The target is a DUF3572 domain-containing protein from Alphaproteobacteria.

Target sequence: MPNRRTPNTEESEIIALKALGFLAADPDRLERFLALTGMTPQAIRPLAADPMFLGGVLDHLLSDQTLLLVFAETAGLTPGGIEAARASLPGAANDF

Starting antibody Fv, numbered sequentially along each chain: VH: QVQLVQSGAEVKKPGSSVKVSCKASGGIFSRYLFSWVRQAPGQGLEWMGRILVIYNVPNYAQKFQGRVTITADKSTSTAYMELSSLRSEDTAVYYCARDPGRFMTPKVRFEYWGQGTLVTVSS VL: DIQMTQSPSSVSASVGDRVTITCRASQGISNYLAWYQQTPGKAPKLLIYAASNLQSGVPSRFSGSGSGTDFTLTISSLQPEDFATYYCQQLDKLPLTFGPGTKVDIK

In silico complex, binder last:
């Protein structure tokens, strides 16, 4: 059975940065991300180090099952691991 | 009980600017996308742009790029749309509208609308 | 830009009639389509989202169908309060765009 540690904040930020790179590598995925979230490419650059923004990137993936599964396989992660990474970044459920 | 309440009607001269406000209640203001939509008399609806409040990221329809500025004030839960260099064809009712979805997970619909603000541009 | 068209531009109908309005996108928008009702002097009101989902509080006589480029709004039995203008909107790609509207008038 998987014996998975909850990732710390730094590990979770790395996972979210990989997710951002995964979105940016495919023009259709990037276009959809920008259209849905209200982001622009110019606004993303200064936010790439912001844990609140990085949590939001993972929220985008977690809201789309197909996208989540492709990212998880590409990154060598499980969906549960991605959920755990999201939970350790600010902006989770209590911020709504 | 989401409610969007807009500022009152305005009469403006060509070449001037107008700033319309949209005060939001219900939910955490900073977590939402706010759009501005206008409707000239007897005409259809036209999307002007939007703002992602949390990061102060506006997007504008190309038609309005350079003349429109969309902003938000988190402390008053108010979104603003300012249109400059007004022309007679800018006479319209201006609406704010909001997606009900949360930050980065929008629901992709304009569920909530303000009551509209008539802006009349005349000499 | 994605151009949205609607057909018919207007329709005269009686209470109890079935009314069908179509909306066409110039390119595929999946199911990112909403329908709005607008009465004179009032803000638009959301009826249908994601092409076919009925908004909370909207009567079940309203229904939506379609995906891709062709979409339909149906009013199964027209009521007096349904005489209004109906707009479709695509929310798939920026700029967000509306159809030109379909006016439903009393016959």
């Amino acid at each position: 059975m998987p014996n998975r540690r909850t990732p710390n904040t730094e590990e979770s930020e790395i996972i979210a940065l990989k997710a951002l790179g995964f979105l940016a590598a495919d023009p259709d995925r990037l276009e959809r991300f920008l259209a849905l979230t209200g982001m622009t490419p110019q606004a993303i650059r200064p936010l790439a180090a912001d844990p609140m923004f990085l949590g939001g990137v993972l929220d985008h993936l977690l809201s789309d099952q197909t996208l989540l599964l492709v990212f998880a396989e590409t990154a060598g992660l499980t969906p549960g691991g991605i959920e755990a990474a999201r939970a350790s970044l600010p902006g989770a459920a209590n911020d709504f | 009980q989401v409610q969007l309440v807009q500022s009152g009607a305005e009469v403006k001269k060509p070449g001037s600017s107008v700033k319309v406000s949209c005060k939001a209640s219900g939910g955490i203001f900073s977590r939402y996308l706010f759009s501005w939509v206008r409707q000239a008399p007897g005409q259809g609806l036209e999307w002007m742009g939007r703002i992602l409040v949390i990061y102060n990221v506006p997007n504008y329809a190309q038609k309005f790029q350079g003349r429109v500025t969309i902003t938000a004030d988190k402390s008053t839960s108010t979104a603003y749309m300012e249109l400059s260099s007004l022309r007679s064809e800018d006479t319209a009712v201006y609406y704010c509208a909001r997606d009900p979805g949360r930050f980065m997970t929008p629901k992709v619909r304009f569920e909530y609308w303000g009551q509209g603000t008539l802006v009349t541009v005349s000499s | 830009d994605i151009q949205m068209t609607q057909s018919p531009s207007s329709v005269s109908a009686s209470v109890g009639d079935r009314v069908t309005i179509t909306c066409r996108a110039s390119q595929g928008i999946s199911n990112y389509l909403a329908w709005y009702q607008q009465t004179p002097g009032k803000a638009p009101k959301l009826l249908i989202y994601a092409a076919s989902n009925l908004q909370s509080g909207v009567p079940s006589r309203f229904s939506g169908s379609g995906s891709g480029t062709d979409f339909t709004l149906t009013i199964s039995s027209l009521q007096p309060e349904d005489f209004a203008t109906y707009y479709c909107q695509q929310l798939d790609k920026l700029p967000l765009t509306f159809g030109p509207g379909t006016k439903v008038d009393i016959k």

The structures here are predicted, and every binding outcome is computed from them rather than measured.

The first mutant combines heavy Y55D, R102T and F103L. In the starting design, heavy Y55 lies against target L47 and F53 and hydrogen-bonds to the latter's backbone, while heavy R102 touches target F96 and heavy F103 touches target G56. The result is a large predicted loss, with no reliable placement of the antibody. Putting a charge beside hydrophobic residues is a plausible cause, though any of the three substitutions could contribute.

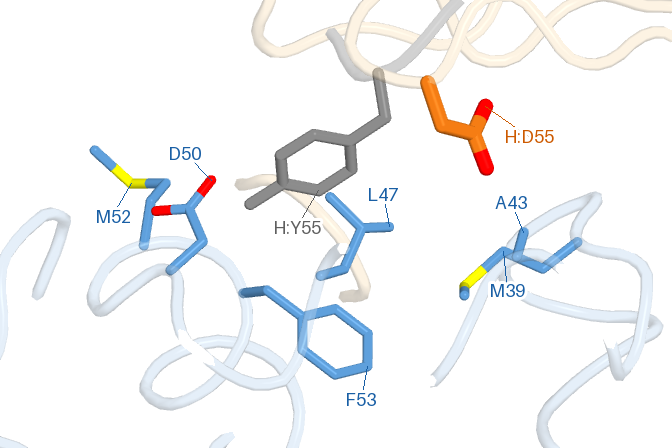
Heavy Y55D near target L47, D50 and F53, with the old side chain gray, the new one orange and target residues blue. Here and below, any dashes link polar atoms that lie close in one sampled model; the text follows the consensus of the predictions, so the two can differ.

Heavy Y55W alone replaces the tyrosine beside target L47 and F53 with a larger aromatic residue. This is predicted to diminish binding sharply, and the bound arrangement becomes uncertain. Aromatic character is apparently not enough: the site may depend on tyrosine's shape or its hydrogen bonding.

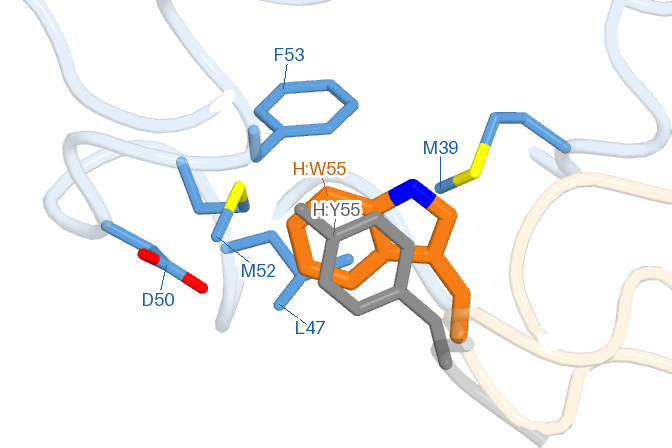
Heavy Y55W, laid onto the earlier design's pose, near target M39, L47 and F53.

The next mutant pairs heavy Y55N, at the same hydrophobic patch, with light K93F, where the lysine only grazes target E31. The modelled interaction gets much weaker, and no dependable complex emerges. Asparagine probably cannot cover the surface that the tyrosine ring does, although the light substitution may share the blame.

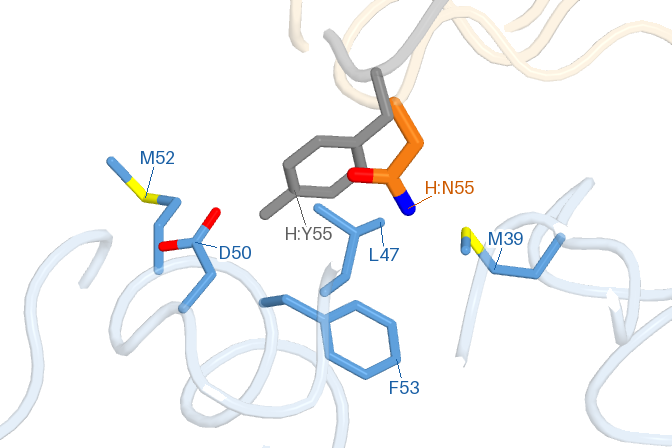
Heavy Y55N, laid onto the earlier design's pose, beside target L47, M52 and F53.

Light D92S removes an aspartate that forms a salt bridge with target R32. The substitution is predicted to be harmless, and the starting design remains the running best. The serine just brushes target A35, and heavy F103 loses contact with target G56. The salt bridge seems dispensable, perhaps because pairing the charges barely repays the cost of removing their water.

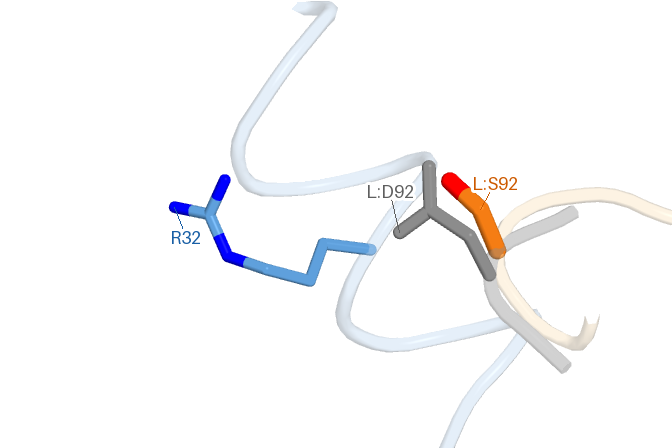
Light D92S beside target R32.

Light D92S is then joined by heavy I28T and V57I. Before substitution, light D92 pairs with target R32, heavy I28 rests on target F96, and heavy V57 touches target M39 and A43. Together they are predicted to boost binding, and all three are carried forward in a new running best.

Heavy T28 has no consistent partner, heavy I57 adds target T40 to its contacts, and light S92 hydrogen-bonds to target R32. Elsewhere, light Y32 meets target L36 and light K93 forms a salt bridge with target E31, while heavy L52 leaves target M39 and heavy F103 leaves target G56. The benefit may come from a resettling of the interface, and no single substitution can be credited.

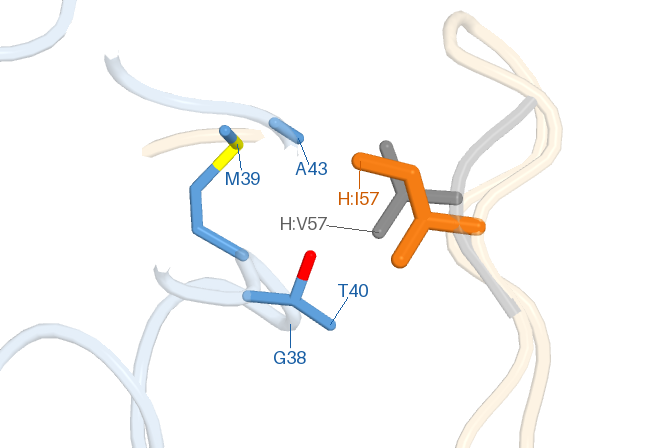
Heavy V57I near target M39, T40 and A43.

Heavy L52F and N59Y enlarge two side chains facing a target loop. Heavy L52 now sits against target G38, and heavy N59 skims target G38, M39 and T40. The predicted effect is strongly negative, leaving no trustworthy pose. Glycine lets a partner approach the backbone closely, so there may be too little room for the added rings.

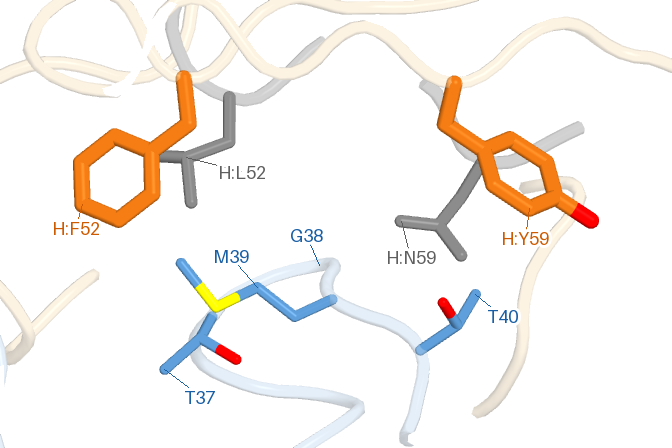
Heavy L52F and N59Y beside target T37, G38, M39 and T40.

Heavy L52H changes only the leucine against target G38. The modelled interaction gets weaker. Histidine keeps that contact, reaches target M39 and hydrogen-bonds to the backbone of target T37, while heavy M104 loses touch with target V57. The new contacts may not repay the cost of burying a polar ring.

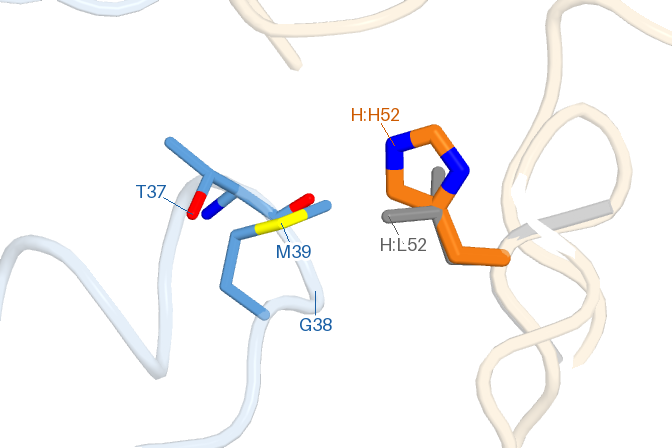
Heavy L52H next to target T37, G38 and M39.

Another mutant combines heavy R50I, L52H and Y55W. In the running best, heavy R50 hydrogen-bonds to the backbone of target L34 and A35, heavy L52 touches target G38, and heavy Y55 lies against target M39, L47 and F53. A large predicted loss follows, and the antibody cannot be placed with confidence. Two of these substitutions are already predicted to be harmful separately, so the cost of losing the arginine is unclear.

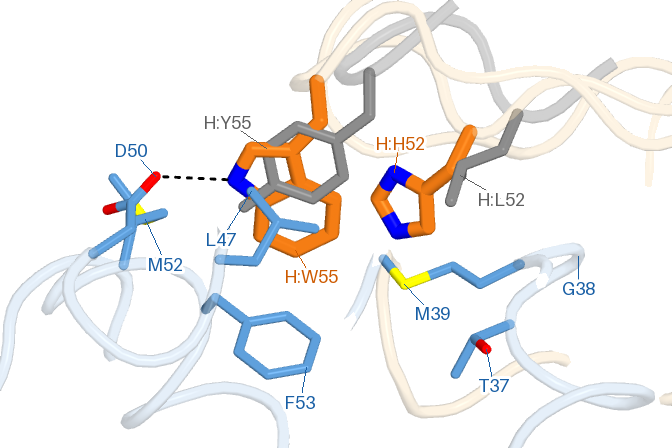
Heavy Y55W and L52H near target G38, M39, L47 and F53.

Heavy L33Q, R50W and P106L all face the end of one target helix. The leucine touches target T37, the arginine bonds to the backbone of target L34 and A35, and the proline rests on target L36. This set is predicted to be very harmful and yields no credible complex. Arginine suits the free carbonyls at a helix end, so its removal is a reasonable suspect, though it is not isolated here.

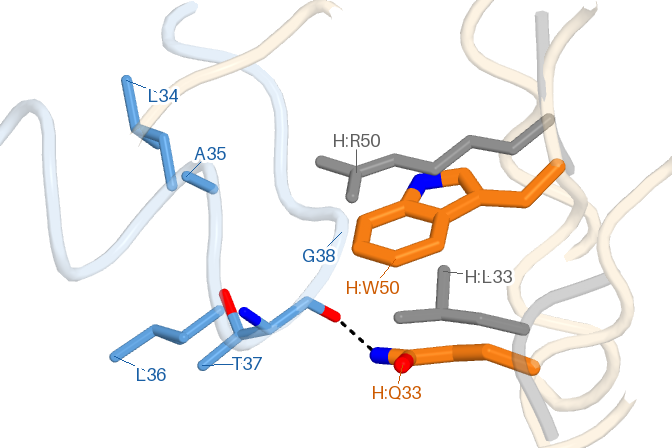
Heavy R50W and L33Q beside target L34, A35, L36 and T37.

Light K93R replaces the lysine that lies against target E31 and forms a salt bridge with it. Predicted binding is essentially unchanged, so the lysine stays. Arginine keeps that bridge and adds one to target D28, but also approaches the positive target R32. The added attraction and repulsion may cancel.

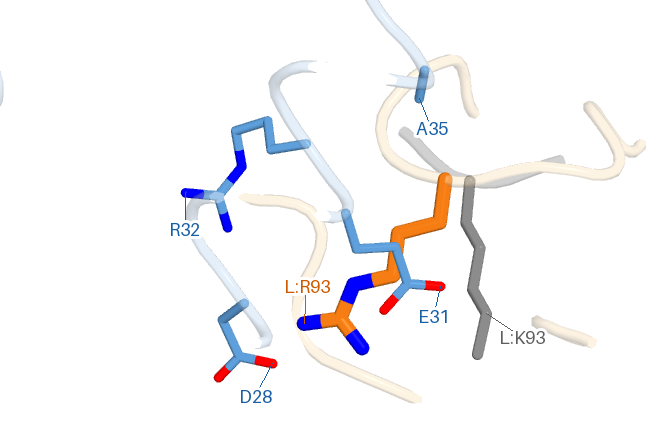
Light K93R among target D28, E31 and R32.

Heavy I57F puts a ring where isoleucine touches target M39, T40 and A43. It is predicted to diminish binding. Phenylalanine retains those partners and also reaches target L47, so the contacts alone do not explain the result. A smaller branched side chain may simply fit with less strain.

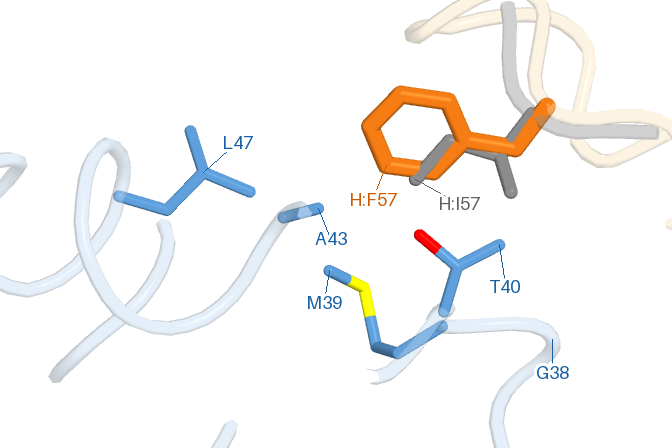
Heavy I57F near target M39, T40, A43 and L47.

Heavy R102G strips away a CDR-H3 side chain that rests on target F96. This brings a predicted gain, and the mutant becomes the running best. Glycine makes no lasting contact, but its neighbours trade roles: heavy F103 gains target T37, M39 and F53, while heavy M104 gives up target F33, T37 and F53. Removing the arginine probably lets the loop settle differently on this largely hydrophobic surface.

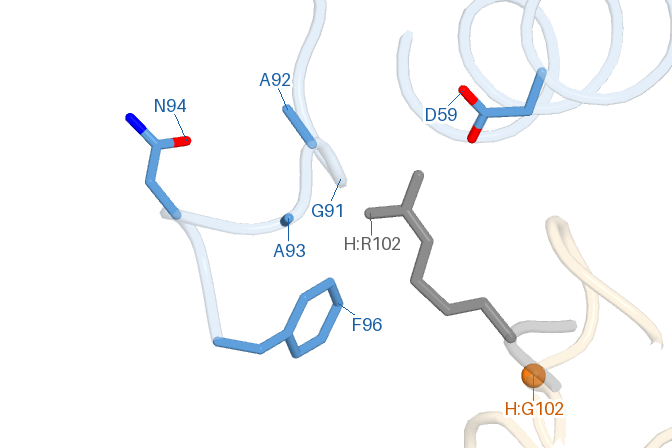
Heavy R102G near target D59, A93, N94 and F96.

Heavy G102L and light L91V then replace two residues that lack persistent contact with the target. The modelled interaction gets stronger, and both substitutions join the running best.

Heavy L102 now lies against target F33, T37, F53 and G56, and light V91 touches target L36. Heavy F103 moves from target T37, M39 and F53 to target M52, while heavy T28 gains target F96 and heavy L33 gains target G38. Leucine plausibly suits the patch once occupied by heavy M104, where a charged arginine would be costly to bury. Its contribution cannot, however, be separated from the valine's.

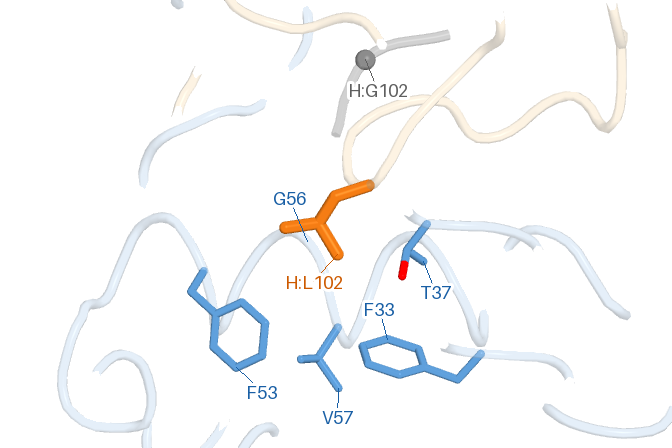
Heavy G102L, with the old binder laid onto the new pose, near target F33, T37, F53 and G56.

Heavy I57V restores the original valine where isoleucine touches target M39, T40 and A43. The predicted effect is neutral, and the running best keeps isoleucine. Valine holds target T40 and A43 but loses target M39, suggesting that the extra carbon matters little in this background.

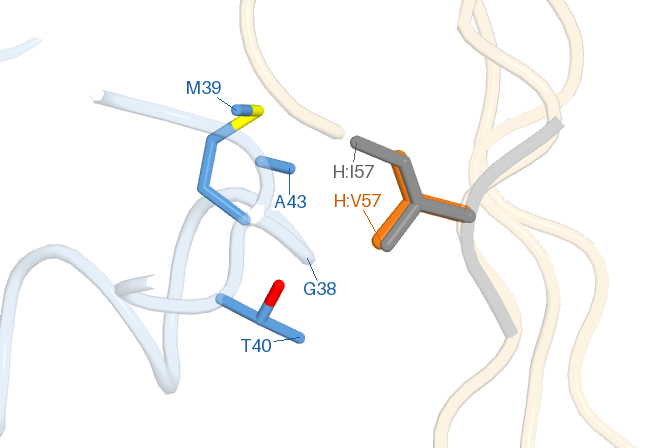
Heavy I57V beside target M39, T40 and A43.

Heavy I54M comes together with heavy F103R. The isoleucine only brushes target M52 and F96, whereas the phenylalanine sits against target M52, G56 and F96. The pair is predicted to diminish binding greatly. Heavy M54 contacts target M52, heavy Y55 gains target M39, and heavy R103 and R31 both form salt bridges with target D95. However, heavy T28 and R31 lose target F96, and heavy L52 loses target G38. The new charge pairs probably fail to replace the lost packing, though neither substitution is tested alone.

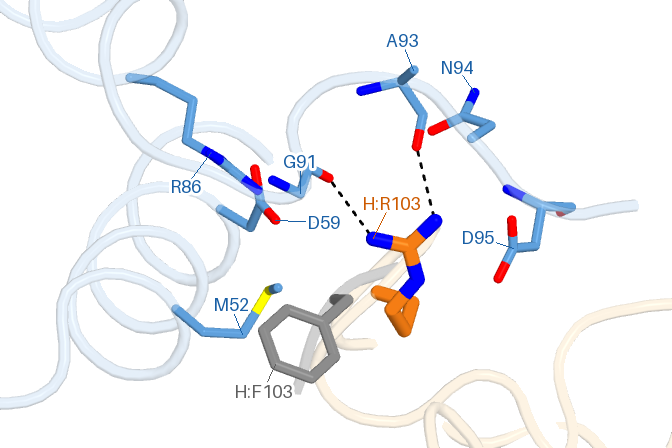
Heavy F103R near target M52, D59, R86 and D95.

The overall best design carries heavy I28T, V57I and R102L with light L91V and D92S. It shows a large predicted gain over the start, and its interface is modelled with confidence.

Final sequence: VH: QVQLVQSGAEVKKPGSSVKVSCKASGGTFSRYLFSWVRQAPGQGLEWMGRILVIYNIPNYAQKFQGRVTITADKSTSTAYMELSSLRSEDTAVYYCARDPGLFMTPKVRFEYWGQGTLVTVSS VL: DIQMTQSPSSVSASVGDRVTITCRASQGISNYLAWYQQTPGKAPKLLIYAASNLQSGVPSRFSGSGSGTDFTLTISSLQPEDFATYYCQQVSKLPLTFGPGTKVDIK

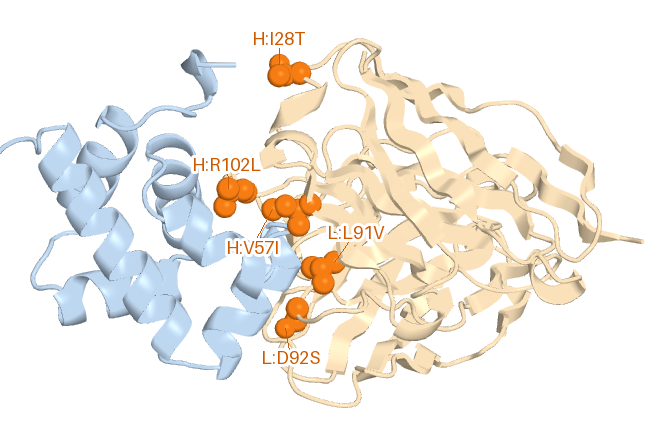
The whole final complex, with the target pale blue, the binder pale orange and side chains that differ from the start as orange spheres.

For this target, the predictions favor well-fitted hydrophobic side chains around target F53: tyrosine at heavy 55, which also bonds to the target backbone, and leucine at heavy 102, with heavy F103 covering target M52 and F96. Along target G38 to A43, they favor leucine at heavy 52 and isoleucine or valine at heavy 57. They also support keeping heavy R50 at the helix end and light V91 beside target L36, although neither is tested alone. Near target E31 and R32 there is more freedom, with lysine or arginine accepted at light 93 and serine or aspartate at light 92.

The predictions argue against replacing heavy Y55, placing rings at heavy 52 or 57, and, less certainly, trading the packing of heavy F103 for a salt bridge. Extra contacts appear useful only when the side chain fits its site.